The target was a mannose-6-phosphate isomerase-like protein of the cupin superfamily, from Actinomycetes: MDVEPFVRRITDGSWSVWDDERNGRVSFTSAVGDSTPSDSLTAGFARMPPGGWLGRHSHAATEMYHVLAGQGVVHVDGREEPVASGSVVFIPSHCVHGLHNTGEGDLEFVYVYAADSVADERLRYTYPDDTDAAP

The starting design was an 88-residue minibinder: SPRYRFKNPADKKLYEAAETLHEAKELLKARDPGAEAALRRARQLLRQAQQALREDRSPPKMRAYMQGQYQQAQALYQRLLARWRRQQ

In silico complex, binder last:
Amino acid sequence: MDVEPFVRRITDGSWSVWDDERNGRVSFTSAVGDSTPSDSLTAGFARMPPGGWLGRHSHAATEMYHVLAGQGVVHVDGREEPVASGSVVFIPSHCVHGLHNTGEGDLEFVYVYAADSVADERLRYTYPDDTDAAP
Amino acid sequence: SPRYRFKNPADKKLYEAAETLHEAKELLKARDPGAEAALRRARQLLRQAQQALREDRSPPKMRAYMQGQYQQAQALYQRLLARWRRQQ
Repeated sequence: MDVEPFVRRITDGSWSVWDDERNGRVSFTSAVGDSTPSDSLTAGFARMPPGGWLGRHSHAATEMYHVLAGQGVVHVDGREEPVASGSVVFIPSHCVHGLHNTGEGDLEFVYVYAADSVADERLRYTYPDDTDAAP
Repeated sequence: SPRYRFKNPADKKLYEAAETLHEAKELLKARDPGAEAALRRARQLLRQAQQALREDRSPPKMRAYMQGQYQQAQALYQRLLARWRRQQ
């Protein structure tokens, strides 16, 4: 399947929901990748309700978040940093990272990472063992 | 350095299959002739993952999660195999 350019609205897509003890509680919709082949890039919009979280994990694909609204704390490579509207988080290959919504509203952010599909890249996510500290 | 630990044999085999599938994908993008060998290895790892899942005794929610991951990996394998065939 050839990769073709396009323009579309982020809000026109269908939503995926993660709600499990390994990956957390977050919703997202991909505008690039997954349902729109890209061969190199996945990008979309995520919404994390109050109390929501994205579990600590790592993957080969480099990644970036751009926070649009809300308040949270990101874990990156053993550090925790507050995030809010305007924050940009860069996540190098294999960097352990996670995210928690610490506000009373939704934490909303754009995600971009160097993979064709969220679902395909998730197959090779690695997770810190509960018996050892994450790297 | 980071430490990754697989305590569950099925989960470990699923990870190994996924890594090999992504290797195959990169080789296909590069039109590298090694893609065929990587696809053969991925298929073998998927068979091993399926066997490990049959032997797995995790709680039902974890088993369902891993079975879903297996189905996603199998779908990826089929897409990559089709891509390889189109390049022939």

The site centred on the target's C-terminal region, where L123 sat among charged residues such as D116, D120 and R124, with R22 and D39 contributing from loops. The binder met it with helix 1, helix 3 and an N-terminal loop. Each change was made to the best design so far, called the reference. All structures and outcomes here are model predictions, not experimental results.

The first design made the change Y65S in helix 3, where the tyrosine had rested against the target's R22 and hydrogen-bonded to its N23 and Y127. The variant was predicted to bind less tightly than the reference. Serine made no lasting contact, the binder shifted, and its D11 lost a salt bridge to the target's R22. Serine was probably too short to brace this edge of the interface.

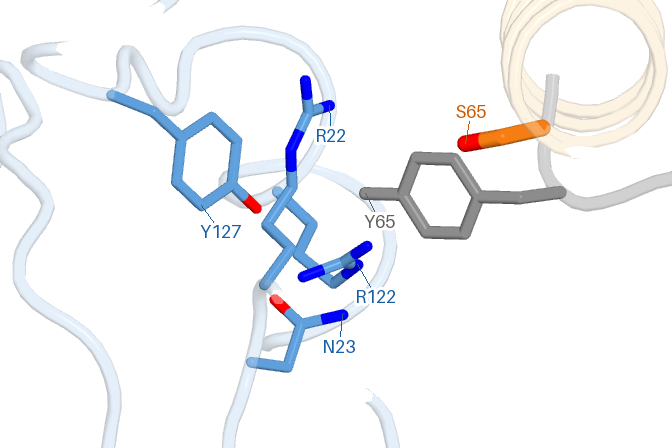
Y65S near the target's R22, N23, R122 and Y127, with the old side chain in gray, the new one in orange and target residues in blue. Dashes in these pictures mark polar contacts in a single prediction; some don't hold up in repeat predictions, and the text doesn't count them.

Q72E, also in helix 3, replaced a glutamine that lay against the target's A119 and L123 and hydrogen-bonded to its D120. This change hurt predicted binding. Glutamate only grazed A119 and L123, and the hydrogen bond disappeared. It has nearly glutamine's shape, but it cannot normally donate a hydrogen bond, and its charge was likely unwelcome beside D120.

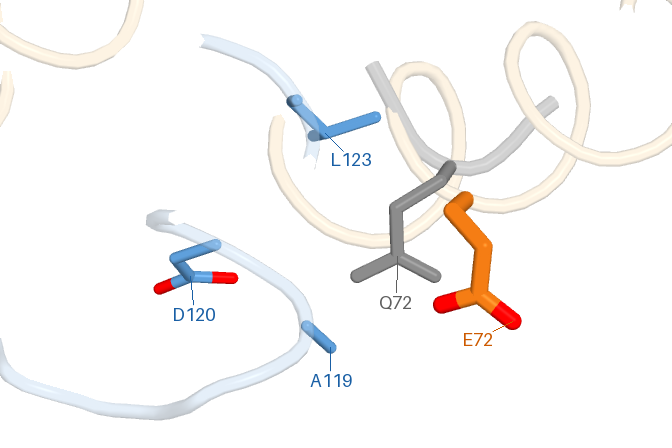
Q72E with the target's A119, D120 and L123.

A18Y put a large aromatic ring in helix 1, where alanine had sat against the target's L123. The binder bearing it was expected to engage the target far less tightly than the reference. The model could not place it with confidence, so there were no new contacts to interpret. An alanine that already touches its partner probably leaves little room for a ring.

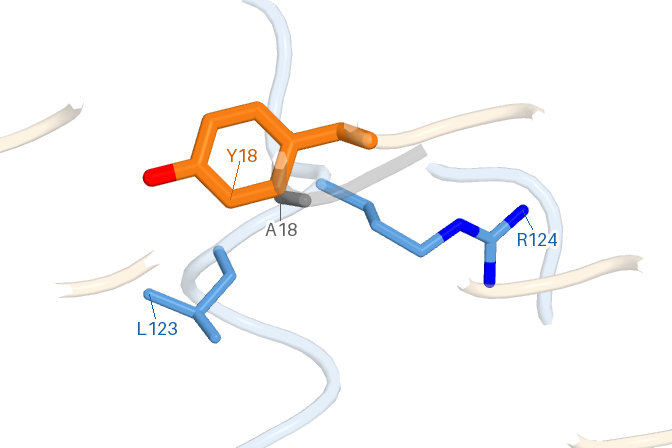
A18Y with the target's L123 and R124.

Q72Y returned to the glutamine that touched the target's A119, D120 and L123. Predicted affinity stood about level with that of the reference, so the glutamine stayed. Tyrosine packed against those same residues and kept the hydrogen bond to D120. Together with Q72E, this suggested that the position tolerated bulk, and that a neutral hydrogen-bond donor suited it better than an acid.

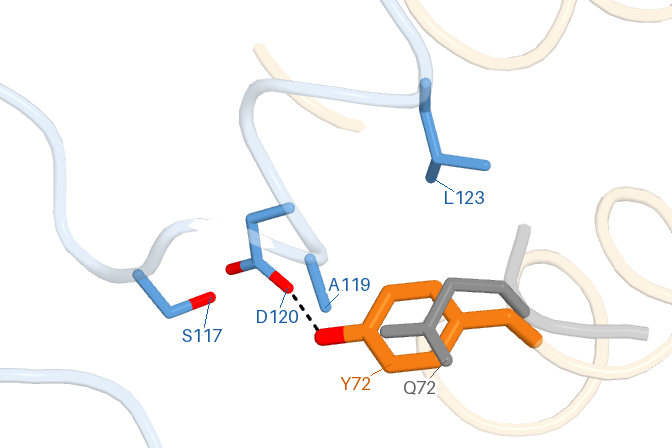
Q72Y with the target's S117, A119, D120 and L123.

H22F swapped one ring for another in helix 1, where histidine had leaned on the target's R124. The modelled complex was about as tight as the reference, and the change was not kept. Phenylalanine touched both R124 and D120, while the binder's K29 lost its salt bridge to the target's D116. Either flat ring could apparently lie along the arginine.

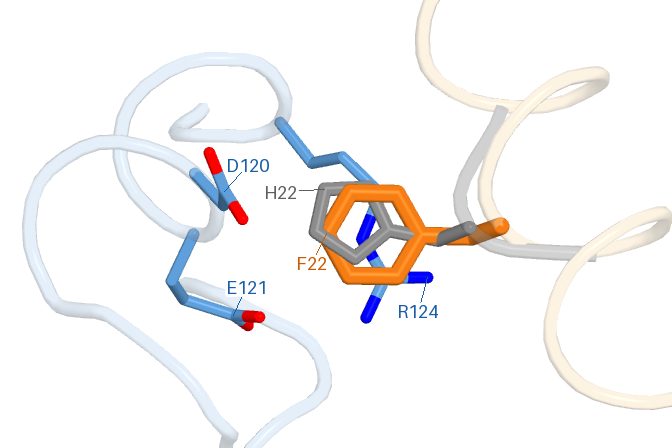
H22F with the target's D120, E121 and R124.

R79M removed a helix 3 arginine that had formed a salt bridge with the target's D120. In the prediction, this hurt binding. Methionine found no steady partner, and the binder's K29 lost its hydrogen bond to the backbone of the target's D39. Methionine offers length without charge, and the charge was probably what mattered opposite an aspartate.

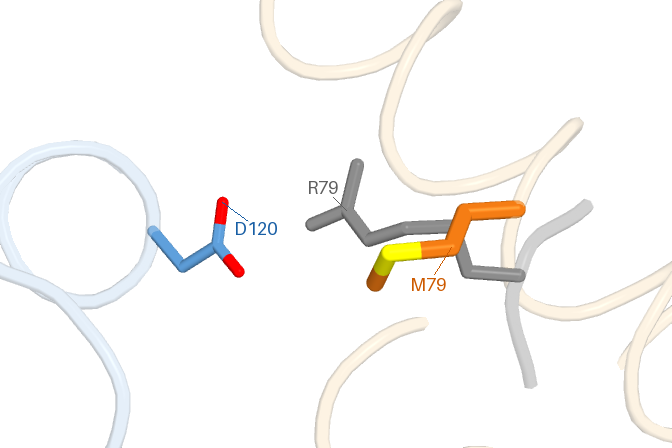
R79M with the target's D120.

K29R altered that helix 1 lysine, which had paired with the target's D116, touched its D39 and hydrogen-bonded to the D39 backbone. The binder bearing arginine was predicted to engage the target about as tightly as the reference, so lysine remained. Arginine held the salt bridge to D116 and hydrogen-bonded to the target's S40 in place of D39. Either positive side chain seemed to serve.

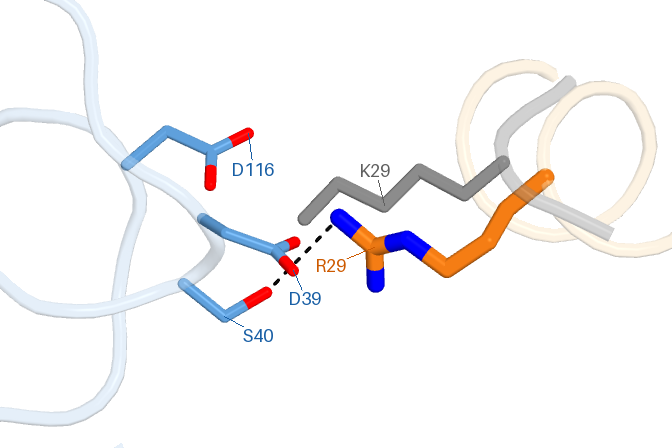
K29R with the target's D39, S40 and D116.

M62P changed a helix 3 methionine that had only brushed the target's R22. Computed affinity fell below that of the reference. Proline made no stable contact, but so little had been lost that the contacts hardly explained the drop. Proline lacks the backbone NH that helices use for hydrogen bonding, so it may have disturbed helix 3.

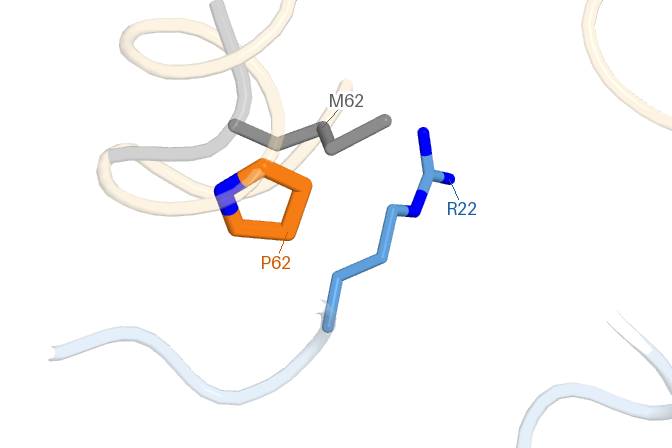
M62P with the target's R22.

R3M changed an arginine in the N-terminal loop that had no consistent contact with the target. The variant was predicted to bind about as tightly as the reference and was set aside. Methionine did settle against the target's D129, but a nonpolar side chain probably gains little from touching an aspartate.

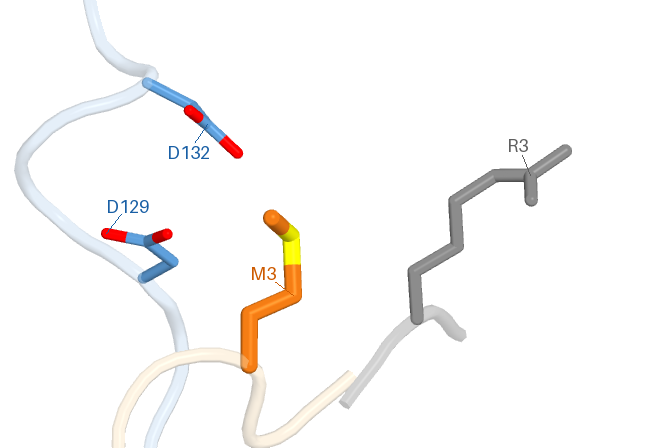
R3M with the target's D129 and D132, with the old binder laid onto the new pose.

M62A shortened the helix 3 methionine that skimmed the target's R22. This helped predicted binding, and the design became the new reference. Alanine itself had no steady hold on the target. Elsewhere, the binder's R3 and R5 came to rest on the target's T126 and Y127, while its Y65 lost the hydrogen bond to Y127. Unlike proline, alanine strongly favors helices, so it may have supported helix 3 while shedding bulk that did little at the interface.

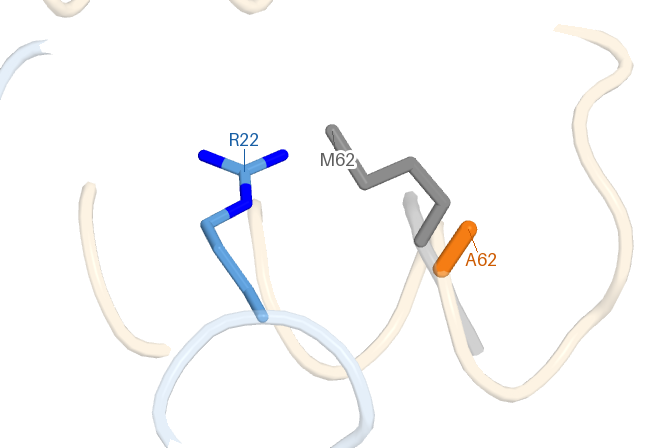
M62A with the target's R22.

A73Y, made with A62 now in place, enlarged a helix 3 alanine that had packed against the target's L123. The binder bearing it was predicted to engage the target far less tightly than the reference. No reliable binding arrangement emerged. As with the binder's A18, the likely trouble was a ring forced into a space that L123 already filled.

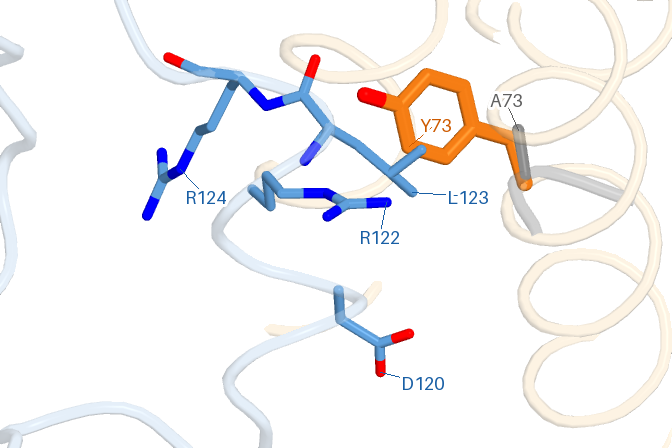
A73Y with the target's D120, R122, L123 and R124, with the variant laid onto the earlier design's pose.

Y65R replaced the helix 3 tyrosine, which in this reference touched the target's D20 and R22 and hydrogen-bonded to its N23. Predicted affinity stood roughly level with that of the reference, and tyrosine was retained. Arginine packed against R22 despite their like charges. The binder also moved, bringing its R3 to the target's H94 and its Y4 to the target's S58 at the cost of other loop contacts. A long side chain apparently preserved packing that serine could not, and the new loop contacts may have offset the repulsion.

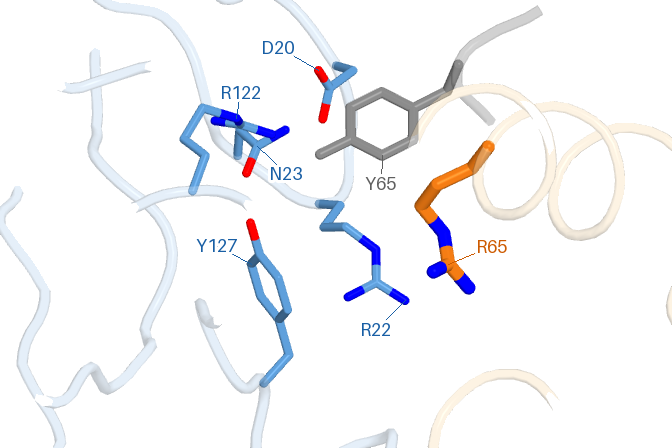
Y65R with the target's D20, R22, N23, R122 and Y127.

A73V made a smaller addition to the helix 3 alanine beside the target's L123. The modelled complex was less tight than the reference. Valine still touched L123, and the binder's L76 now did too, but its Y4 and R5 came away from the target's Y127. Valine branches close to the backbone and suits helices less well than alanine, so even this modest growth may have unsettled a close fit.

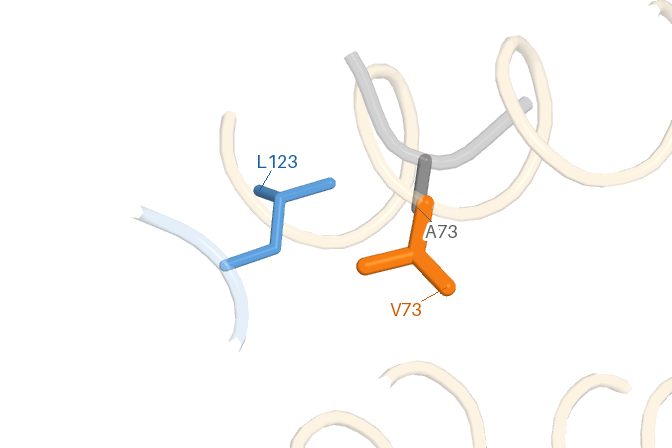
A73V with the target's L123.

D11E lengthened a helix 1 aspartate that had formed a salt bridge with the target's R22. This conservative change hurt predicted binding badly. Glutamate kept the bridge, but the binder's R3 left the target's T126, and its Y4 lost a hydrogen bond to the target's R22. The longer acid may have held the N-terminal loop in a poorer position, although the contacts did not fully account for so large a drop.

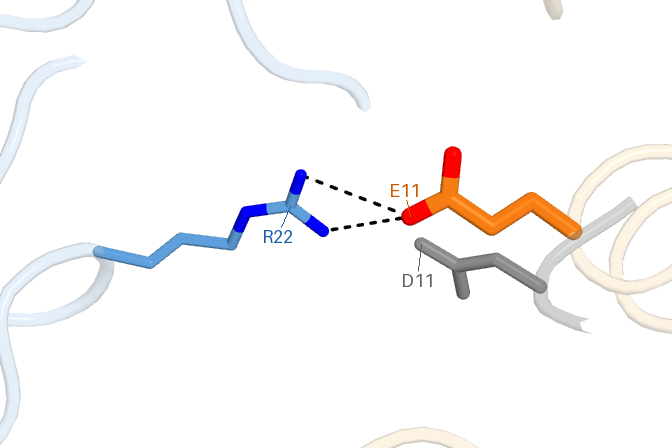
D11E with the target's R22.

D11L put a nonpolar side chain in place of the same aspartate, the partner of the target's R22. The binder bearing it was predicted to engage the target more tightly than the reference, and it became the reference in turn. The salt bridge was gone, the binder shifted, and leucine packed against the target's D130. The binder's R3 and Y4 gave up some earlier contacts and hydrogen-bonded to the target's H94 and S58. Those bonds had also appeared with Y65R without a net gain, so they were unlikely to be the whole reason. Leucine could probably sit beside D130 where either acid would have been repelled.

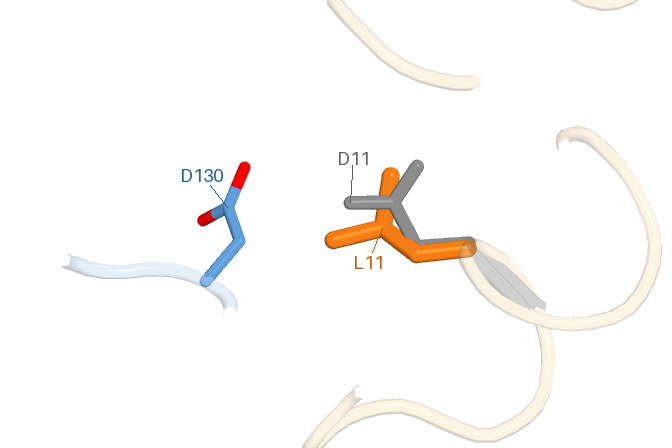
D11L with the target's D130, with the old binder laid onto the new pose.

A73V was then tried on the reference carrying both A62 and L11, where the alanine still lay against the target's L123. Computed affinity stood far below that of the reference. Valine kept the L123 contact, but the binder's Q69 lost its hydrogen bond to the backbone of the target's R122, its L76 left the target's D120, and its Y4 no longer packed on the target's H94. The extra bulk seemed to push neighbors out of place in this pose too.

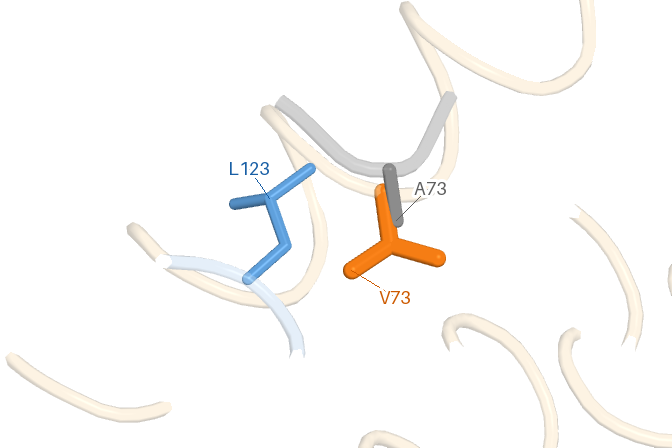
A73V on the newer reference, with the target's L123.

The best design overall carried M62A and D11L, had a confidently modelled interface, and was predicted to bind far more tightly than the start: SPRYRFKNPALKKLYEAAETLHEAKELLKARDPGAEAALRRARQLLRQAQQALREDRSPPKARAYMQGQYQQAQALYQRLLARWRRQQ

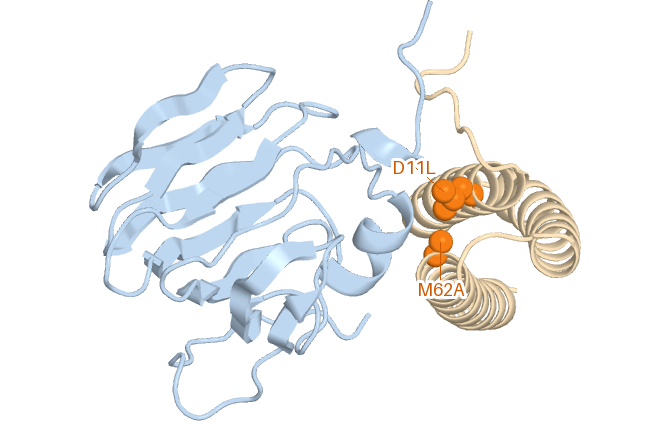
The whole final complex, with the target in pale blue, the binder in pale orange and the side chains that differ from the start as orange spheres.

The predictions favor a binder that fits closely around the target's L123, with alanines at binder positions 18 and 73. Around that centre they favor positive charges facing the target's acids: arginine at 79 for D120, and lysine or arginine at 29 for D116. Binder position 72 suited a neutral hydrogen-bond donor, 22 a flat ring against the target's R124, and 65 a side chain long enough to reach the target's R22. In the final model, the binder's Y15 and E19 also held the target's R124, and its N-terminal loop ran along the target's H94, T126 and D129 to D132, though these contacts were not tested individually.

Toward that end of the interface, the predictions favor alanine at binder position 62 and leucine at 11, even at the price of a salt bridge. They disfavor added bulk at 18 or 73, glutamate at 11 or 72, proline at 62, a side chain as short as serine at 65, and loss of the positive charge at 79.